Editing a nanobody against the antitoxin HicB

The target was HicB, the antitoxin of a bacterial toxin-antitoxin pair. The site addressed here combined a strand, a neighboring helix and the loops beside them.

Target sequence: MKDMMRYRDYFGSVHYSDEDRVFFGRVEFIRALVSYEGTDVTSLRRSFEEAVDDYLETCQAAGHVPEKPFKGSFNVRVGAALHQRVAIAASQRGMTLNKFIVEVLEREAGKDLAV

Starting nanobody sequence: QVQLVESGGGLVQAGGSLRLSCAASGLTSRIQATAWFRRAPGKEREFVAAIRLSDDSTYYADSVKGRFTISRDHAKNTVSLQMNSLRPEDTAVYYCAAAKIFYEEGVPNPAFYNYWGQGTRVTVSA

Predicted structure:
Amino acid sequence: MKDMMRYRDYFGSVHYSDEDRVFFGRVEFIRALVSYEGTDVTSLRRSFEEAVDDYLETCQAAGHVPEKPFKGSFNVRVGAALHQRVAIAASQRGMTLNKFIVEVLEREAGKDLAV
Amino acid sequence: QVQLVESGGGLVQAGGSLRLSCAASGLTSRIQATAWFRRAPGKEREFVAAIRLSDDSTYYADSVKGRFTISRDHAKNTVSLQMNSLRPEDTAVYYCAAAKIFYEEGVPNPAFYNYWGQGTRVTVSA
Repeated sequence: MKDMMRYRDYFGSVHYSDEDRVFFGRVEFIRALVSYEGTDVTSLRRSFEEAVDDYLETCQAAGHVPEKPFKGSFNVRVGAALHQRVAIAASQRGMTLNKFIVEVLEREAGKDLAV
Repeated sequence: QVQLVESGGGLVQAGGSLRLSCAASGLTSRIQATAWFRRAPGKEREFVAAIRLSDDSTYYADSVKGRFTISRDHAKNTVSLQMNSLRPEDTAVYYCAAAKIFYEEGVPNPAFYNYWGQGTRVTVSA
């Protein structure tokens, strides 16, 4: 995430095309295809912000609810054995299964963040 | 700041063929899809066909499937509609439209298209 642009809770990727001599990217983590390009940092950032604004305006005009990245829930299939071990571990700590899993995920997902 | 110009319309007999072209110019780098809509006299615009520019996926209204083919020329930045087995009910003004976003469920909805051409008239005589 440190290598992405952020604007209005949307995330934009950055890539370089040597063939076209431009920087380019797309709004990530949504199904809609929203793309942008620029020739330098300033123009690329501006194009990203305009693309997000255009997406939101188009959705509003069409009566369509804009997609949001990262709704805070997702599904995993962990298998019966791991399910049992995680449930027991949560119970031993006096936590719900959900709270225990969230704490584990926060710890593991945070290991790559520099302070 | 995208300009779309349609061409290829005209008069044709039922059962005949026409090929429409849409040339795009201006700030086209953020266009994700190009579509054709049509409007018959006294009716509202209806979706005909669309192409997603990222991978050339195509979409068709049921009324034209098997008869019309949308395609694009990457080198010329043009999108074409090959219309075969034309019927009198295909008579309409055909409009090229372009969208800055692509959302599959929004393909037939004209509200998702940001730029529109002036239209080219197709008349199919009995």

All structures and outcomes described here were computed, and none was tested experimentally. Residues are numbered sequentially along each chain, not by an antibody convention.

In the starting model, the nanobody's CDR1 loop lay against the target strand from Ser35 to Glu37. CDR3 reached the target loop from Arg31 to Val34, the helix carrying Asp54, Tyr55, Thr58 and Ala62, and His64 just beyond it. Each variant was made from the best design so far, called the template, and compared with it.

The edit I101V, in CDR3, ranked worse and was dropped. The binder's Ile101 had nestled against the target's Val34, Tyr55 and Thr58, between loop and helix. Valine is one carbon smaller and may have filled that space less well in this template, but the variant could not be placed reliably enough to tell.

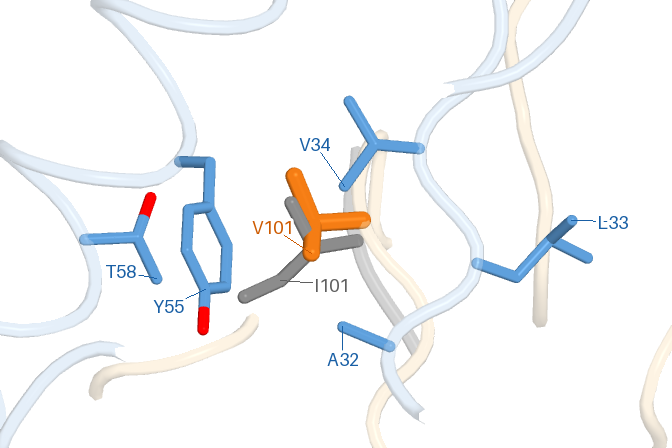
I101V near target Val34, Tyr55 and Thr58, with the old side chain in gray, the new one in orange and target residues in blue. The close-ups each come from a single predicted structure, whose polar contacts are dashed; a bond that most other predictions lack is treated as absent in the text.

A111L, further along CDR3, ranked about the same, so the template kept alanine. Both side chains rested on the target's Ala62, and the larger leucine found no additional partner. Elsewhere, binder Arg30 gained a salt bridge to target Glu50, without any evident net benefit.

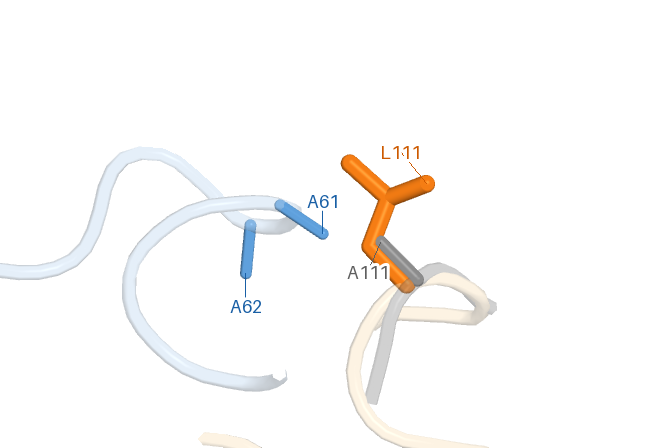
A111L beside target Ala61 and Ala62.

Y103E gave a poorer predicted binder and was set aside. Tyr103 of CDR3 had leaned on the target's His64, whereas the glutamate variant had no dependable modelled position. Exchanging an aromatic ring for a carboxylate plausibly removed useful packing and introduced a charge that is costly to shield from water.

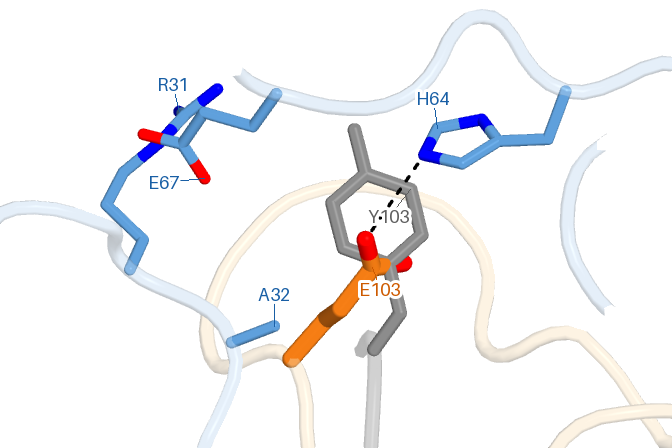
Y103E with target Arg31, Ala32, His64 and Glu67.

Y103L, at the same position, ranked better and became the template. Leucine kept the contact with target His64 and also packed against Arg31 and Ala32 in the target loop. A branched, nonpolar side chain apparently fitted between these residues better than the flat tyrosine ring.

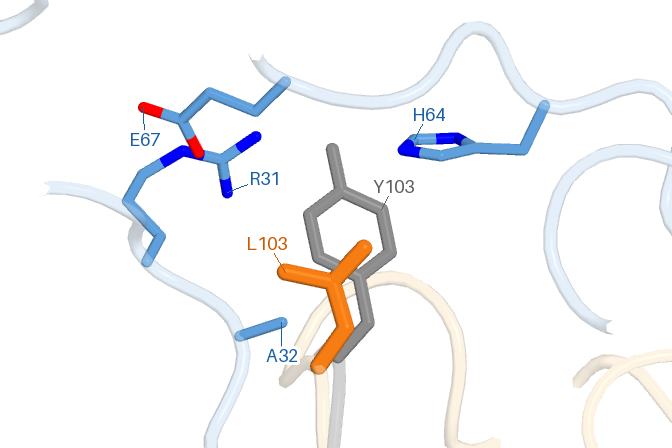
Y103L with target Arg31, Ala32, His64 and Glu67.

With K100L, in CDR3, the modelled interface improved, and the edit was carried forward. Lys100 had both packed against the target's Asp54 and formed a salt bridge with it; leucine kept only the packing. A salt bridge must repay the cost of stripping water from its charges. Since binder Arg30 already paired with Asp54, a second positive charge may have added little.

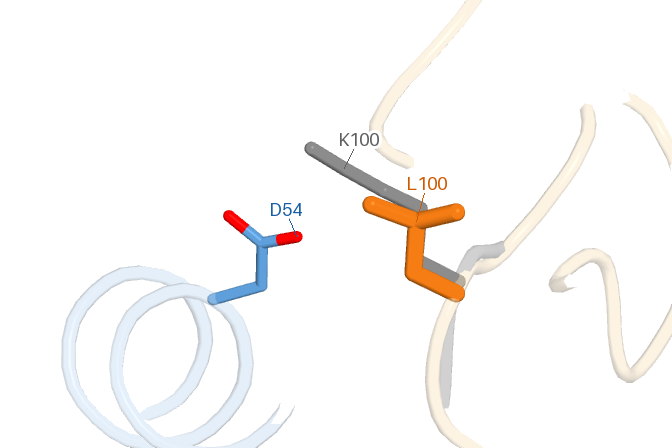
K100L next to target Asp54.

F112P and N114D together ranked far worse, and neither was kept. In the template, these CDR3 residues held the end of the target helix: Phe112 lay against Ala62 and His64, and Asn114 hydrogen-bonded to Thr58. The variant yielded no trustworthy arrangement. Proline removes the ring and restricts the backbone, while aspartate loses the amide's hydrogen-bond donor, so either could have been responsible.

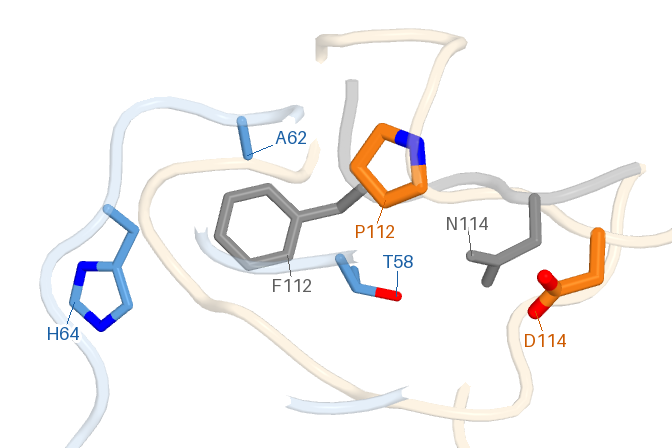
F112P and N114D with target Thr58, Ala62 and His64.

The pair L100R and L103Q was expected to hurt binding and was discarded. Arg100 formed a salt bridge with target Asp54, but binder Arg30 lost its own bridge to that residue and its packing on target Ala51. Gln103 touched target Ala32 but no longer Arg31 or His64, and binder Asn114 lost its hydrogen bond. New packing elsewhere, including binder Arg52 on target Leu33, did not compensate. The arginines may have competed for one carboxylate, though the effects of the two edits could not be separated.

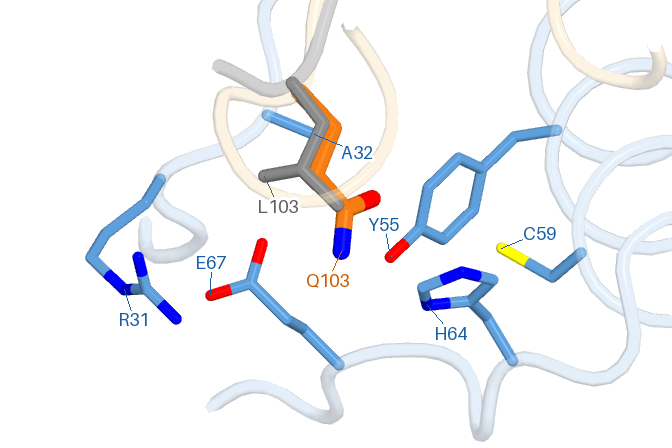
L103Q among target Arg31, Ala32, Tyr55 and His64.

E105A ranked worse, leaving the template unchanged. Glu105 in CDR3 had formed a salt bridge with the target's Arg31, and alanine made no lasting contact in its place. Because this edit stood alone, it suggested that this charge pair, unlike the one made by binder Lys100, was worth keeping.

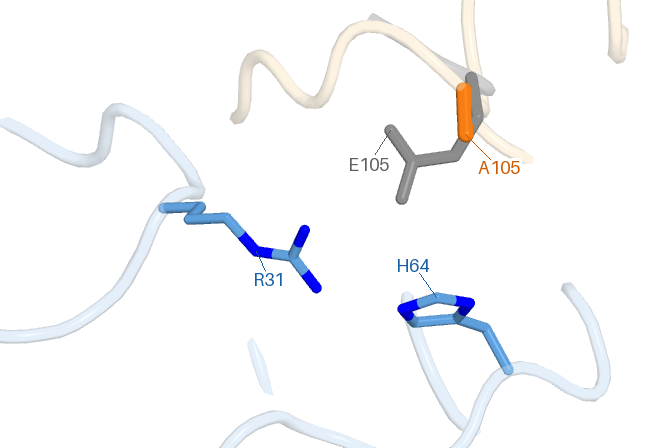
E105A near target Arg31 and His64.

Combining Q32M in CDR1 with F102V in CDR3 produced a far poorer predicted binder, which was not kept. Met32 touched the target's Leu33 and Ser35 but lacked glutamine's hydrogen bond to Ser35. Val102 retained the hydrogen bond to target Leu33, which joins the two backbones and needs no particular side chain. Binder Arg52 and Phe112 gained packing on target Leu33 and Thr58, respectively. The missing bond to Ser35 was a plausible cause, but losing the phenylalanine ring could also have mattered.

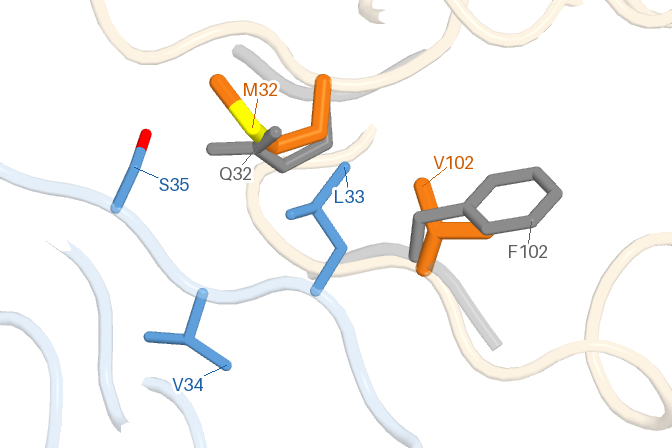
Q32M and F102V along target Leu33, Val34 and Ser35.

S57I with I101V ranked better, and both edits entered the template. Position 57, in CDR2, had no persistent target contact as either serine or isoleucine. Val101 met target Val34, Tyr55 and Thr58 just as isoleucine had, while binder Arg30 gained a hydrogen bond to the backbone of target Ser35. The contacts at the edited positions did not explain the gain. I101V alone had ranked worse, but before the leucines at 100 and 103 were present, so the difference could have come from S57I, the changed surroundings or both.

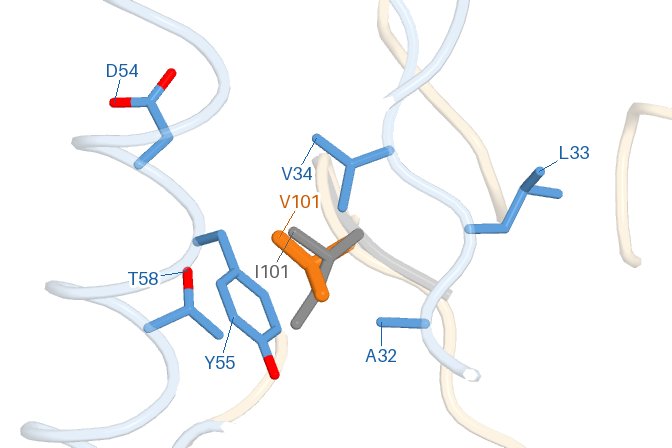
I101V among target Val34, Asp54, Tyr55 and Thr58.

With L103D, the modelled interface deteriorated sharply, and leucine stayed. Leu103 had spanned target Arg31, Ala32 and His64; the aspartate variant could not be positioned with any certainty. Together with the earlier glutamate, this suggested that the spot favored nonpolar packing over negative charge, even with a target arginine nearby.

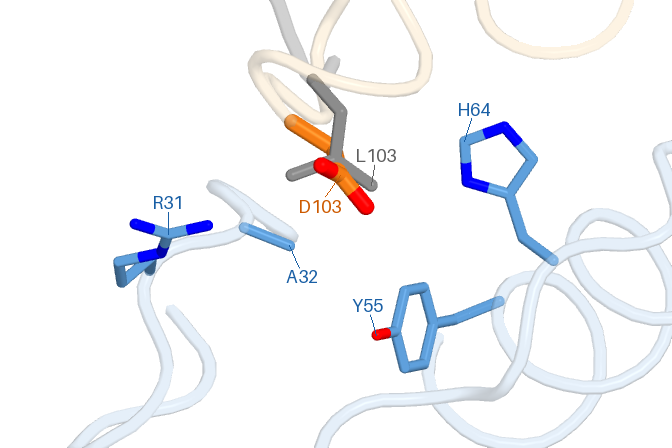
L103D with target Arg31, Ala32, Tyr55 and His64.

R30Y in CDR1, made together with L100K, ranked far worse and was rejected. Tyr30 lay against target Tyr36 and Glu37, giving up arginine's salt bridge to Asp54, packing on Ala51 and hydrogen bond to the Ser35 backbone. Lys100 bridged to Asp54 instead, while binder Val101 and Asn114 both lost contact with target Thr58. Lysine had already ranked below leucine at position 100, so both edits may have contributed.

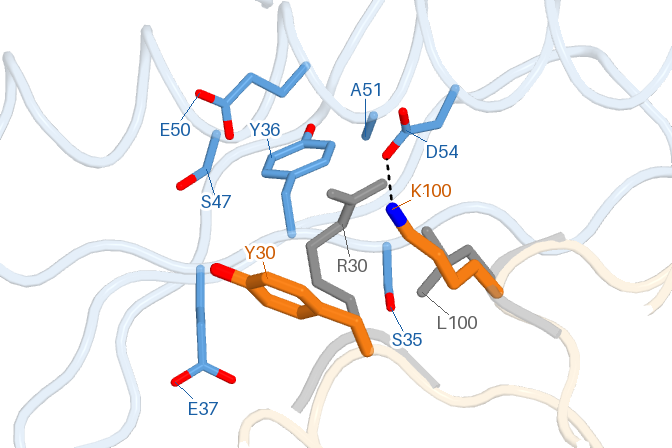
R30Y and L100K with target Ser35, Tyr36, Glu37, Ala51 and Asp54.

Q32F was expected to hurt binding greatly and was not adopted. The binder's Gln32 had packed against target Leu33 and hydrogen-bonded to Ser35, and no reliable placement emerged with phenylalanine. The ring is bulkier and cannot make that bond. As with methionine, the result was consistent with a need for a polar partner facing the strand.

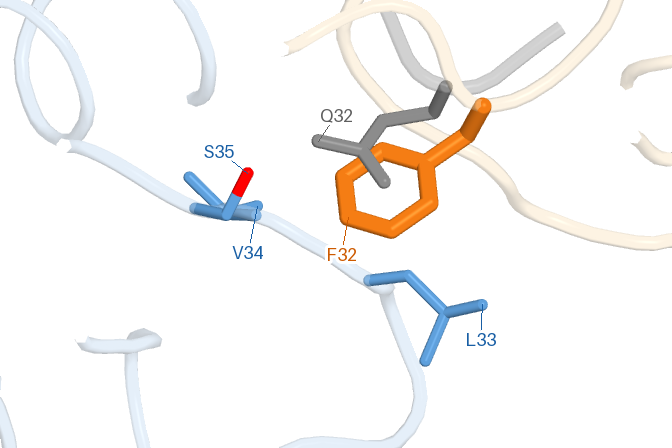
Q32F beside target Leu33, Val34 and Ser35.

L100D gave a much poorer predicted binder, so the template retained leucine. Where Leu100 had rested against the target's Asp54, aspartate brought a second negative charge close to it. Repulsion between the carboxylates was the likely explanation.

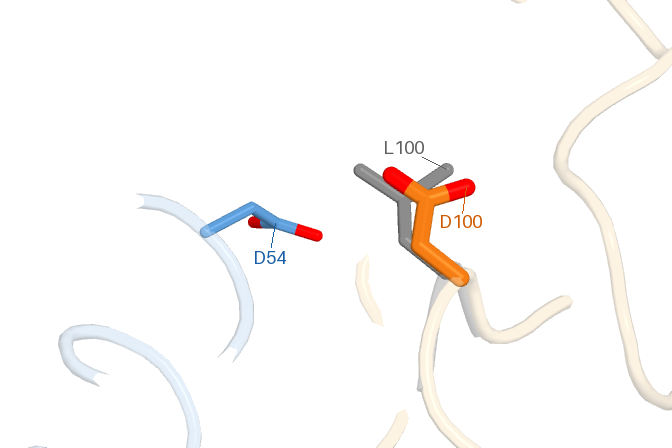
L100D next to target Asp54.

E105D and N109Y, both in CDR3, ranked far worse and were left out. Asp105 kept the negative charge but lost the salt bridge to target Arg31, presumably because it is one carbon shorter. Binder Leu103 also lost its packing on Arg31. Asn109 had only grazed target Ala62, and tyrosine made no consistent contact. The lost bridge echoed E105A, although the tyrosine may have shared the blame.

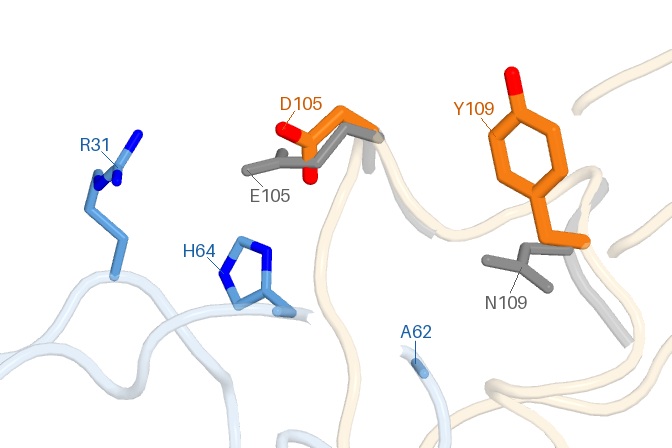
E105D and N109Y with target Arg31, Ala62 and His64.

The best design overall carried S57I, K100L, I101V and Y103L. It ranked far better than the starting nanobody, and its interface was predicted with moderate confidence.

Final nanobody sequence: QVQLVESGGGLVQAGGSLRLSCAASGLTSRIQATAWFRRAPGKEREFVAAIRLSDDITYYADSVKGRFTISRDHAKNTVSLQMNSLRPEDTAVYYCAAALVFLEEGVPNPAFYNYWGQGTRVTVSA

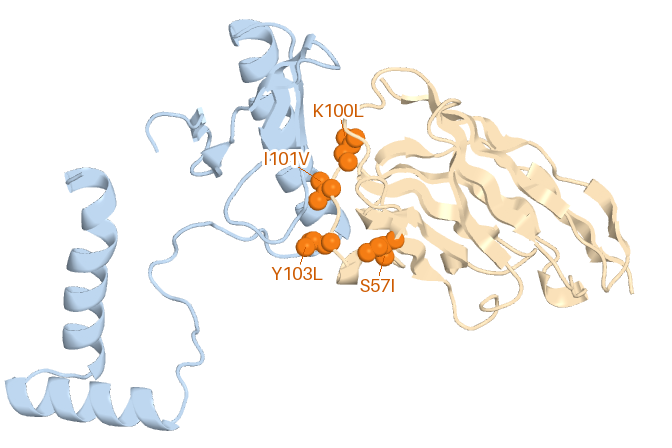
The whole final complex, with the target in pale blue, the binder in pale orange and the side chains that differ from the start as orange spheres.

Against this target, the predictions favored nonpolar CDR3 side chains surrounded by specific polar contacts. The clearest gains came from leucine at binder position 100, against target Asp54, and leucine at 103, against target Arg31, Ala32 and His64. A branched nonpolar residue at 101 covered target Val34, Tyr55 and Thr58, with the choice between valine and isoleucine unresolved. Among the polar contacts, single edits supported Gln32 facing target Ser35 and Glu105 reaching target Arg31. Evidence for other binder residues came only from paired edits: Arg30 bridging to Asp54, Phe102 against Leu33, and Phe112 and Asn114 along the target helix.

The predictions disfavored acidic residues at binder positions 100 and 103, nonpolar replacements for Gln32, and shorter side chains at 105. Extra bulk at 111 brought no clear benefit, and a salt bridge from position 100 ranked below plain leucine packing.